The binder covers a surface of amino-acid acetyltransferase from Actinomycetes made up of an exposed strand edge, the loop leading into it and the end of the preceding helix. It is a minibinder of 66 residues. All structures and outcomes here are computed predictions, not laboratory measurements.

Target sequence: MTRTIRDYTAADEASWLRCRVLSFLNTPYFDDVRQTKPEIPGLGFELVATDDSGAVLGVMDVTVDDDLATIDTVAVHPDHQHQGHGRALLAEAQARARALGLTTLDAWTRDLPDTLRWYRAMGFSESSHYLHVYANYYTEPGEPDRAIGSRRPGLKPMAAFLHASLDEEQQLRDEFTRIHVCRRFTQPL

Starting binder: VPAFSYLATFRPEGSPPRHPRGAYVMLRLDTPEELDEDEVIDLVVESGLDLEVDRDSVRVRRVPRR

The two are predicted to dock like this:
């Protein structure tokens, strides 16, 4: 089997969506499901790793802002992991980002041990972190009220997705059911 | 006796640095009288929440009464 790293095209969409959703299934992104491939906002590039049949084995969408390249999405099909597809996608992304004159490559990811090990093995260092906090009435009716504090009568908070400092992790885990640490990984280009 | 229901979502002011998922809050408002979109937005902005509301981010949808 020969792996190809190339630009995403519209013909890839069904295979791209399958690769992404399966890759996310057993991660903190399990509920991040798309029915169509989102276009990257603004400048950037969209890479796929494909087999001989054109099936998508891995994906990497990169956005560009100023001197910064950001990995918006990276996923490797779970049946094809540990075969170097993620490394190959990254190598191509680095080459393209350097050719554009960019100076920094970063990514944000929720904690998952294998994912954190991968970023560190690829030469990234953690440069920032914070919390993603979910509040959901149907998980526990009190969560949304705890998230927003006071409110006028007649408004019923049903859900919130909020950011918070990692310094508050223990207190927030006592109050909310679903919290993820989100880490920024950065490398110089 | 409320006869009309709305869902409103908004983004809190002062959101953290760039991130693929922006913060949001979802509120339900049940009212005895029908409101237009601007009236619902005004109520959300004037809600007394501890979070500051980004008015331009407010999106309103009328939903079935429960």
């Amino acid at each position: 089997m020969t792996r190809t790293i190339r630009d995403y095209t519209a013909a890839d969409e069904a295979s791209w969506l399958r690769c992404r959703v399966l890759s996310f299934l057993n991660t903190p992104y399990f509920d991040d499901v798309r029915q169509t491939k989102p276009e990257i906002p603004g400048l950037g590039f969209e890479l796929v790793a494909t087999d001989d049949s054109g099936a998508v084995l891995g994906v990497m969408d990169v956005t560009v802002d100023d001197d910064l390249a950001t990995i918006d999405t990276v996923a490797v099909h779970p049946d094809h992991q540990h075969q170097g597809h993620g490394r190959a996608l990254l190598a191509e992304a680095q080459a393209r980002a350097r050719a554009l004159g960019l100076t920094t490559l970063d990514a944000w990811t929720r904690d998952l041990p294998d994912t954190l090990r991968w970023y560190r093995a690829m030469g990234f260092s953690e440069s920032s972190h914070y919390l993603h906090v979910y509040a959901n009435y149907y998980t526990e009716p009190g969560e949304p009220d705890r998230a927003i504090g006071s409110r006028r009568p007649g408004l019923k908070p049903m859900a919130a997705f909020l950011h918070a400092s990692l310094d508050e992790e223990q207190q927030l885990r006592d109050e909310f059911t679903r919290i993820h640490v989100c880490r920024r990984f950065t490398q110089p280009l | 006796v409320p006869a009309f229901s709305y869902l409103a979502t908004f983004r809190p002011e002062g959101s953290p640095p760039r991130h693929p998922r922006g913060a949001y809050v979802m509120l339900r408002l049940d009212t005895p009288e029908e409101l237009d979109e601007d009236e619902v937005i005004d109520l959300v902005v004037e809600s007394g929440l501890d979070l500051e509301v980004d008015r331009d981010s407010v999106r309103v949808r009328r939903v079935p009464r429960r």

Residues numbered above 66 belong to the target, and lower numbers are the binder's unless stated otherwise. At the start, the binder's second strand pairs with the target from Lys156 to Phe161. On one side, the loop after the binder's first helix lies against Ile148. On the other, Arg21 forms a salt bridge with the target's Asp32. Each step is made from, and compared with, the best design so far, called the baseline.

## Step 1: position 50

In the aspartate 50 to lysine variant, the binder's predicted hold on the target is stronger. Asp50, in the loop, hydrogen-bonds to Ser150. Lys50 instead reaches the backbone of Arg146, lies against Ile148 and Gly149, and pairs its own backbone with that of Ile148. A long, positive side chain probably suits the free carbonyls at this helix end. The change is kept, despite losses elsewhere that include the salt bridge from Arg18 to the target's Asp65.

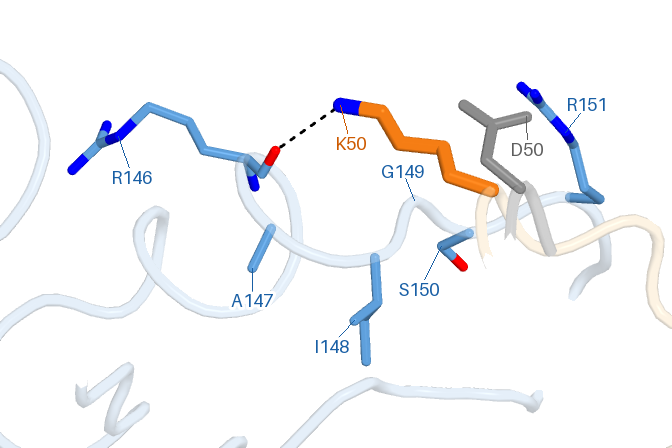
Aspartate 50 to lysine beside Arg146, Ile148 and Ser150, with the old side chain gray, the new one orange and target residues blue. Here and below, any dashes link polar atoms that lie close in one sampled model; some don't hold up in repeat predictions, and the text doesn't count them.

## Step 2: positions 19, 47 and 50

What histidine 19 to tryptophan, serine 47 to glutamine and lysine 50 to leucine produce is far weaker predicted binding. Trp19 meets Trp108, and Gln47 meets Arg152 and Leu155, where their predecessors only grazed the target. Leu50, however, loses both of the lysine's hydrogen bonds and hardly makes contact. That is a plausible cause, though the three changes are not separated.

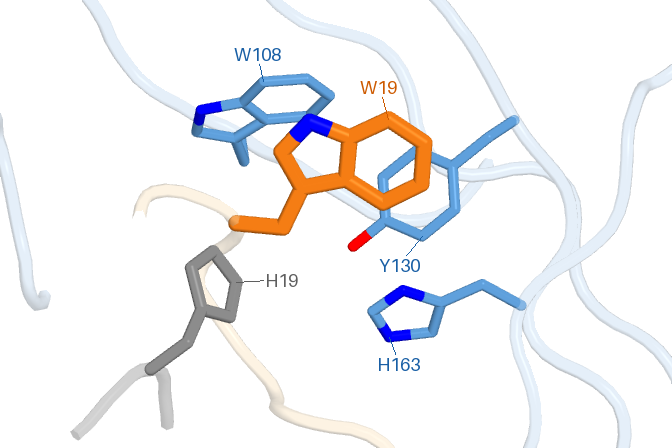
Histidine 19 to tryptophan near Trp108 and Tyr130, with the old binder laid onto the new pose.

## Step 3: position 48

Upon changing glycine 48 to valine, the complex is predicted to form more readily. Gly48 only brushes Arg151, whereas Val48 rests against the hydrophobic Ile148. Neighbouring Leu49 gains backbone hydrogen bonds with Ile148 and Gly149, suggesting that replacing the flexible glycine settles the loop. Val48 joins Lys50 in the baseline.

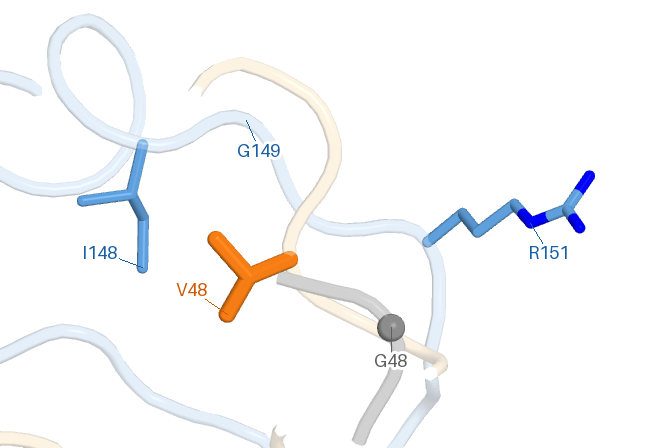
Glycine 48 to valine beside Ile148, Gly149 and Arg151.

## Step 4: positions 21, 27 and 49

With arginine 21 to histidine, leucine 27 to valine and leucine 49 to glutamate, the binder's modelled hold is about unchanged. Glu49 adds hydrogen bonds to Ser150 and Arg151, and Val27 keeps the strand's contact with Leu155. His21 gives up the salt bridge and the packing against the target's Tyr29 and Phe161. Gains and losses may cancel, and the baseline stays.

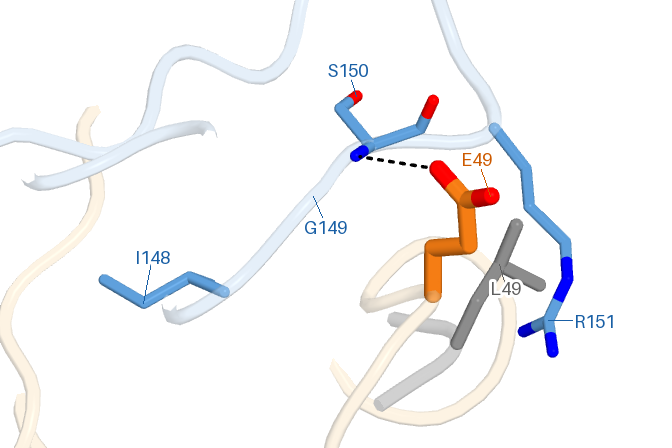
Leucine 49 to glutamate along the target from Ile148 to Arg151.

## Step 5: position 43

Leucine 43 to valine produces essentially unaltered binding in the prediction. Both side chains reach from the binder's helix to Arg152, so the smaller one appears sufficient. It offers no advantage, and Leu43 remains.

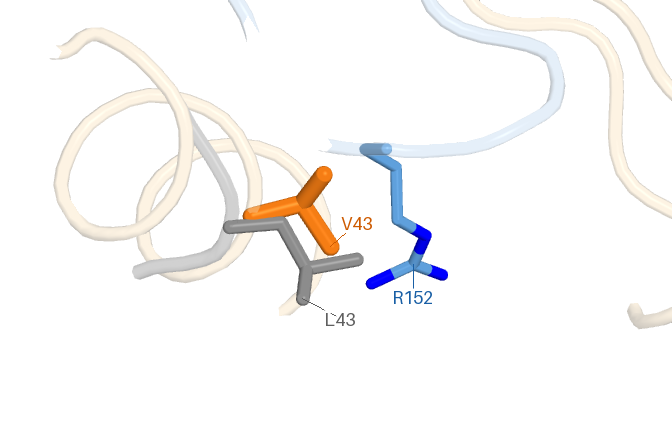
Leucine 43 to valine next to Arg152.

## Step 6: positions 20, 23 and 43

Upon changing proline 20 to asparagine, alanine 23 to arginine and leucine 43 to phenylalanine, the complex is expected to form far less readily. Position 20 stays at the fringe of Asp72, Arg23 loses the alanine's contact with His163, and Phe43 spreads across Ile148, Arg152 and Leu155. The binder shifts on the target, and Arg21 leaves Phe161. Added bulk at 23 or 43 may force the move, and losing the proline may loosen its loop.

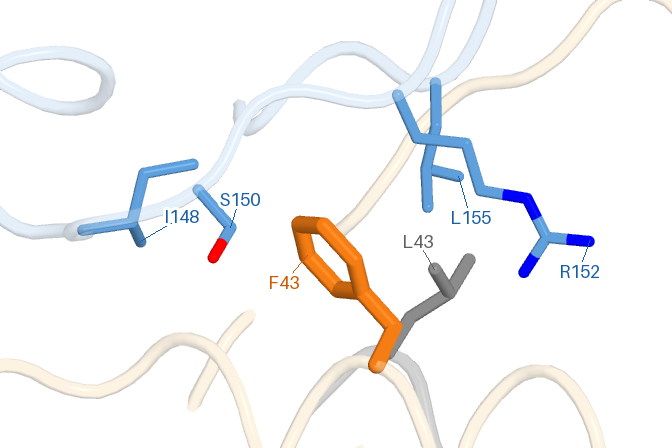
Leucine 43 to phenylalanine among Ile148, Arg152 and Leu155, with the old binder superposed on the new pose.

## Step 7: positions 16, 23 and 50

In the variant with proline 16 to asparagine, alanine 23 to leucine and lysine 50 to histidine, the computed hold is much weaker. Asn16 and Leu23 still touch His163, and Leu23 adds Phe161. His50 keeps the backbone pairing with Ile148 but loses the bond to Arg146, perhaps because it is shorter than lysine. Any of the three could contribute to the drop.

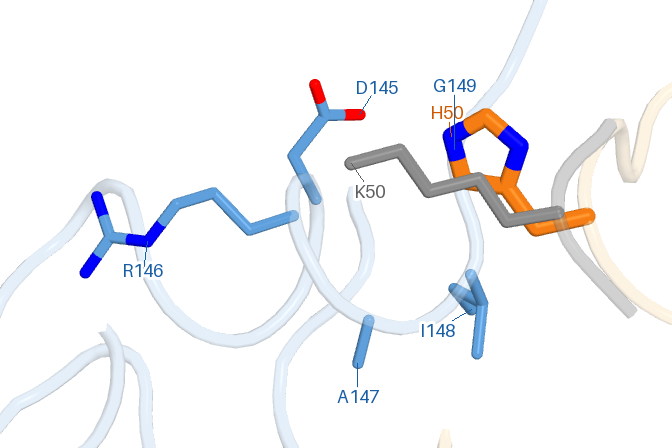
Lysine 50 to histidine beside Arg146, Ile148 and Gly149.

## Step 8: positions 25, 48 and 50

What valine 25 to arginine, valine 48 to alanine and lysine 50 to phenylalanine produce is far weaker modelled binding. All three original residues lie against Ile148. The variant cannot be placed reliably, so its contacts are unknown. Putting a charge beside this hydrophobic patch, trimming a side chain and removing the lysine's amine together probably disrupt the fit.

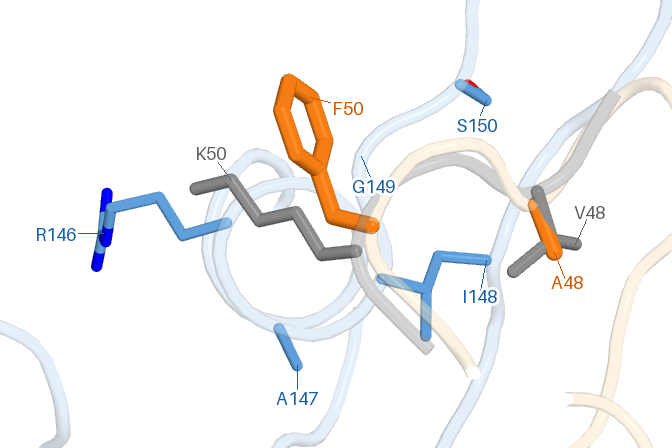
Lysine 50 to phenylalanine and valine 48 to alanine near Arg146 and Ile148, with the variant laid onto the earlier design's pose.

## Step 9: positions 24, 26 and 51

After tyrosine 24 to leucine, methionine 26 to isoleucine and leucine 51 to phenylalanine, the complex is predicted to form much less readily. In the baseline, Tyr24 pairs with Phe161, Met26 pairs with Met158 and Ala159, and Leu51 touches Ile148. No dependable arrangement emerges for the variant, so contacts cannot show which change does the harm.

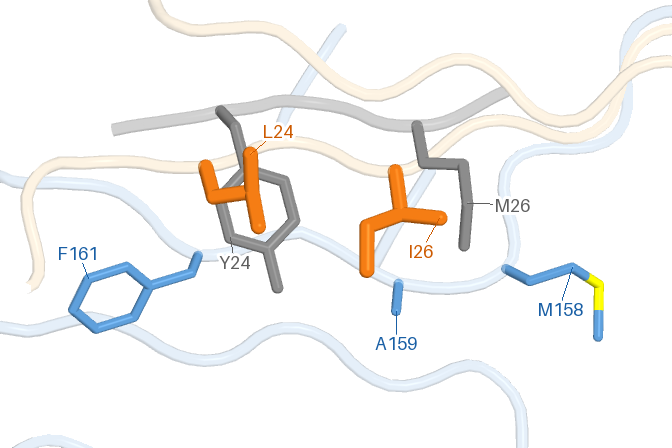
Methionine 26 to isoleucine and tyrosine 24 to leucine by Met158, Ala159 and Phe161.

## Step 10: position 28

In the arginine 28 to glutamate variant, the predicted hold is about the same. Glu28 keeps the strand's backbone hydrogen bond with Lys156 and adds contact with Met158. Reversing the charge beside a lysine might seem helpful, but no salt bridge appears. Arg28 stays.

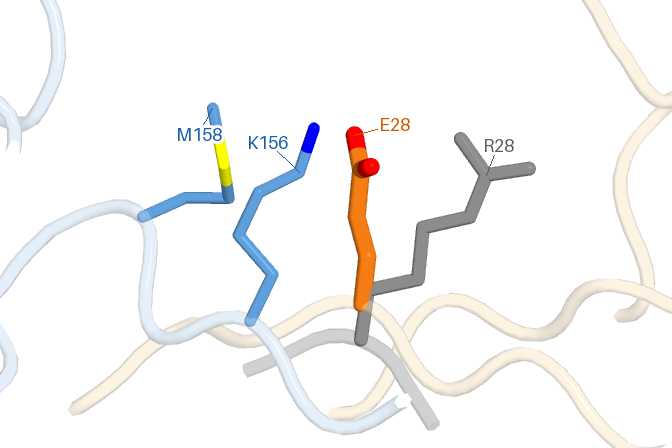
Arginine 28 to glutamate beside Lys156 and Met158.

## Step 11: position 48

What valine 48 to leucine produces is far weaker computed binding. Where valine sits against Ile148, leucine only skims Ile148, Ser150 and Arg151. The backbone bonds from Leu49 to Ile148 and from Asp30 to Gly154 also disappear. The longer side chain seems to fit poorly in the loop as this baseline arranges it.

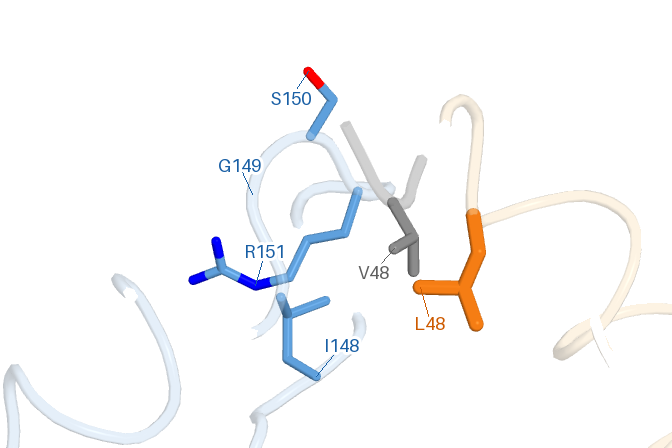
Valine 48 to leucine near Ile148, Ser150 and Arg151.

## Step 12: position 24

Upon changing tyrosine 24 to isoleucine, the modelled complex forms less readily. The backbone hydrogen bond with Phe161 survives, but the packing against that residue is gone. This single change suggests that a broad aromatic ring covers Phe161 in a way that a short, branched side chain cannot.

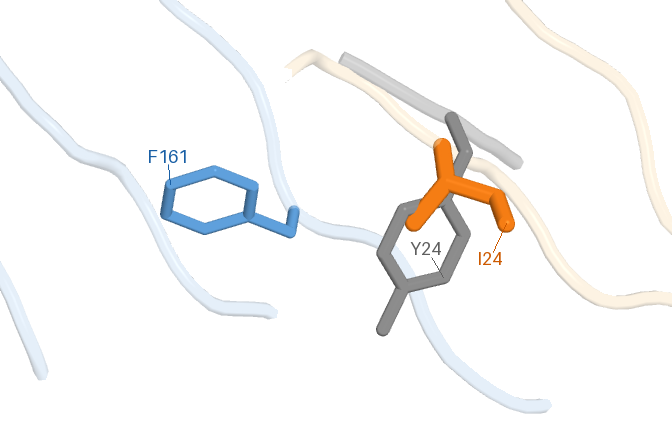
Tyrosine 24 to isoleucine opposite Phe161.

## Step 13: position 28

In the arginine 28 to lysine variant, the expected hold is essentially unchanged. Both residues are long and positive, and both engage Lys156 through the backbone, so the interface has little to distinguish them by. The baseline keeps arginine.

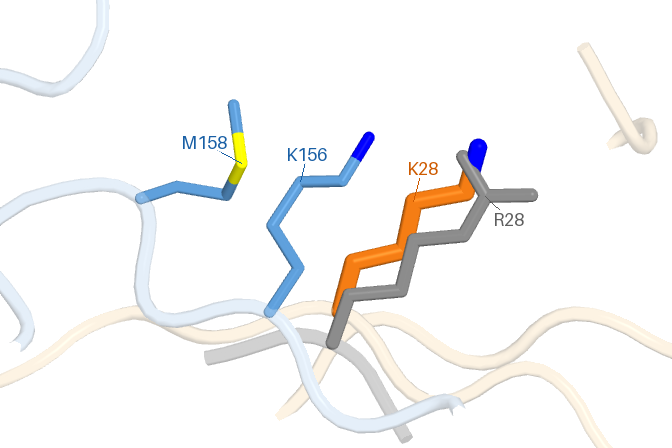
Arginine 28 to lysine beside Lys156 and Met158.

## Step 14: position 28

Arginine 28 to aspartate produces weaker predicted binding. Asp28 bonds to the Lys156 backbone and touches Met158, just as the tolerated glutamate does, so neither charge nor local contacts explain the result. Aspartate's poor tendency to form strands may matter, as may a rearrangement of contacts around the binder's Pro16 and His19.

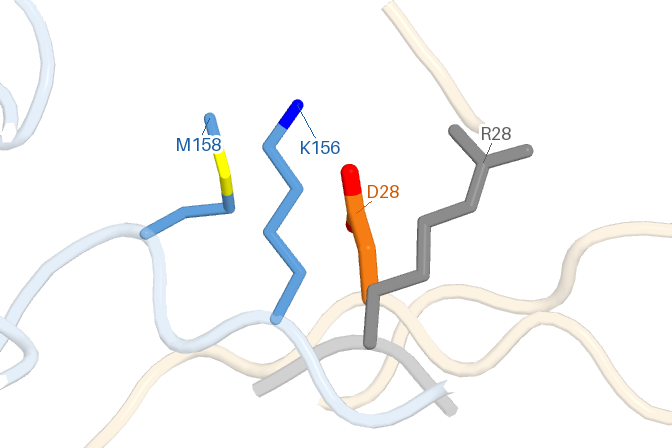
Arginine 28 to aspartate beside Lys156 and Met158.

## Step 15: positions 24, 27 and 47

Upon changing tyrosine 24 to tryptophan, leucine 27 to phenylalanine and serine 47 to isoleucine, the complex is predicted to form far less readily. Each larger residue touches more of the target: Trp24 adds Ala159 and Ala160, Phe27 adds Ile148 and Pro157, and Ile47 adds Leu155. Meanwhile, Pro16 and His19 lose contacts. The combined bulk may seat the binder less well, even though it widens contact locally.

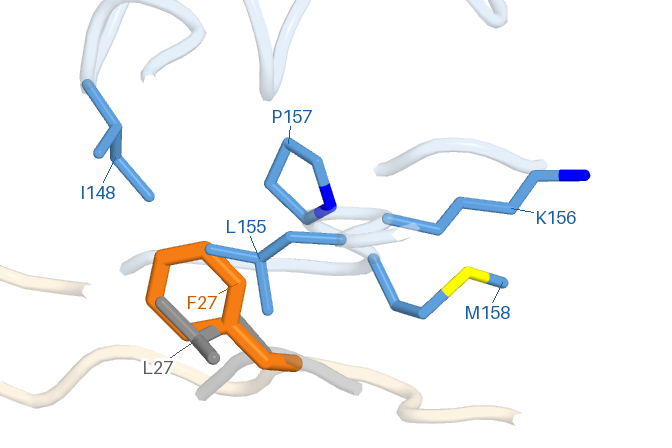
Leucine 27 to phenylalanine among Ile148, Leu155 and Pro157.

## Step 16: positions 27, 49 and 51

With leucine 27 to valine, leucine 49 to glutamate and leucine 51 to isoleucine, the binder's predicted hold is stronger. Val27 stays on Leu155, Glu49 hydrogen-bonds to the Ser150 backbone, and Ile51 reaches Leu162 as well as Ile148. Glu46, Val48 and Glu49 all gain backbone hydrogen bonds to Arg151, although Val48 leaves Ile148.

Step 4 includes the same Val27 and Glu49 without a net gain, so the difference lies in adding Ile51, keeping Arg21, or both. All three changes enter the baseline.

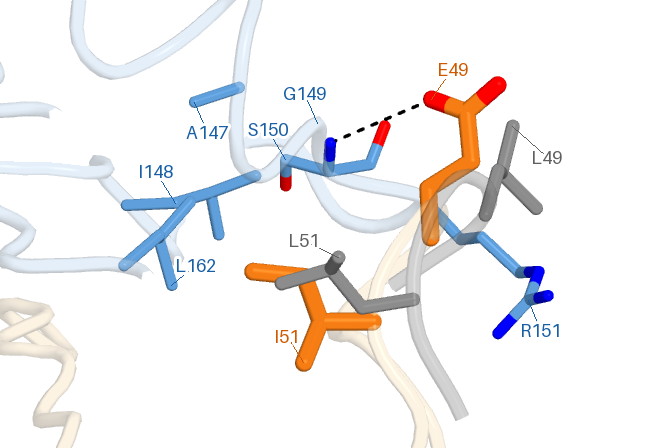
Leucine 49 to glutamate and leucine 51 to isoleucine with Ile148, Ser150, Arg151 and Leu162.

## Step 17: position 28

What arginine 28 to tyrosine produces is roughly unaltered binding in the model. Tyr28 reproduces the arginine's backbone bond with Lys156 and its contact with Met158, again suggesting that this position works mostly through its main chain. The change is not kept.

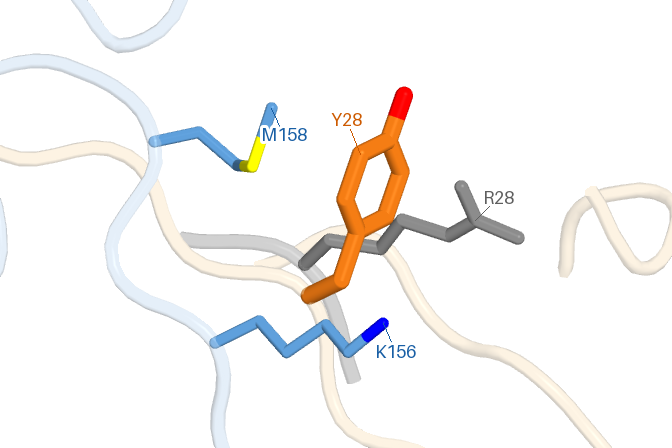
Arginine 28 to tyrosine beside Lys156 and Met158.

## Step 18: position 48

Upon changing valine 48 to leucine in the current baseline, the complex is predicted to form about as readily. Leu48 keeps the backbone bond to Arg151 and settles against Ile148 and Leu155, while Glu49 loses its bonds to Ile148 and Ser150. New packing appears to offset lost hydrogen bonds, and Val48 stays. The same change is very costly in step 11, so its effect depends on the residues around it.

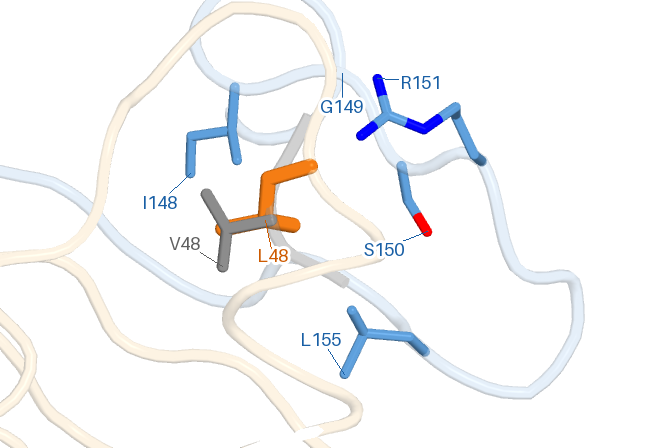
Valine 48 to leucine among Ile148, Arg151 and Leu155.

## The resulting design

The best design is that of step 16, with far better predicted binding than the start. It carries leucine 27 to valine, glycine 48 to valine, leucine 49 to glutamate, aspartate 50 to lysine and leucine 51 to isoleucine.

Final binder: VPAFSYLATFRPEGSPPRHPRGAYVMVRLDTPEELDEDEVIDLVVESVEKIEVDRDSVRVRRVPRR

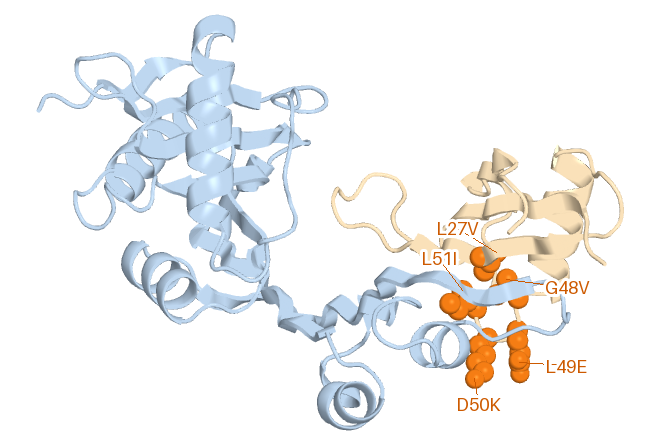
The whole final complex, with the target pale blue, the binder pale orange and side chains that differ from the start as orange spheres.

## What the target wants

The predictions favor a binder strand, positions 24 to 30, that pairs its backbone with the target from Gly154 to Phe161. Tyrosine suits position 24, against Phe161, while Val25, Met26, Val27 and Leu29 give hydrophobic cover to Ile148, Leu155 and Met158. Position 28 accepts arginine, lysine, glutamate or tyrosine. The best design also retains Arg21 and its salt bridge with the target's Asp32, though no step tests it alone.

Every improvement involves the binder's loop at 48 to 51. Here the predictions favor valine over glycine at 48, and lysine at 50 to reach the Arg146 backbone. Glutamate at 49, bonding to the target's loop, and isoleucine at 51, touching Ile148 and Leu162, are supported as a set with Val27.

The predictions argue against isoleucine at 24, aspartate at 28, and leucine at 48, which is neutral at best. Combinations that remove Lys50 or add bulk at several interface positions all fare much worse, even when individual side chains touch more of the target.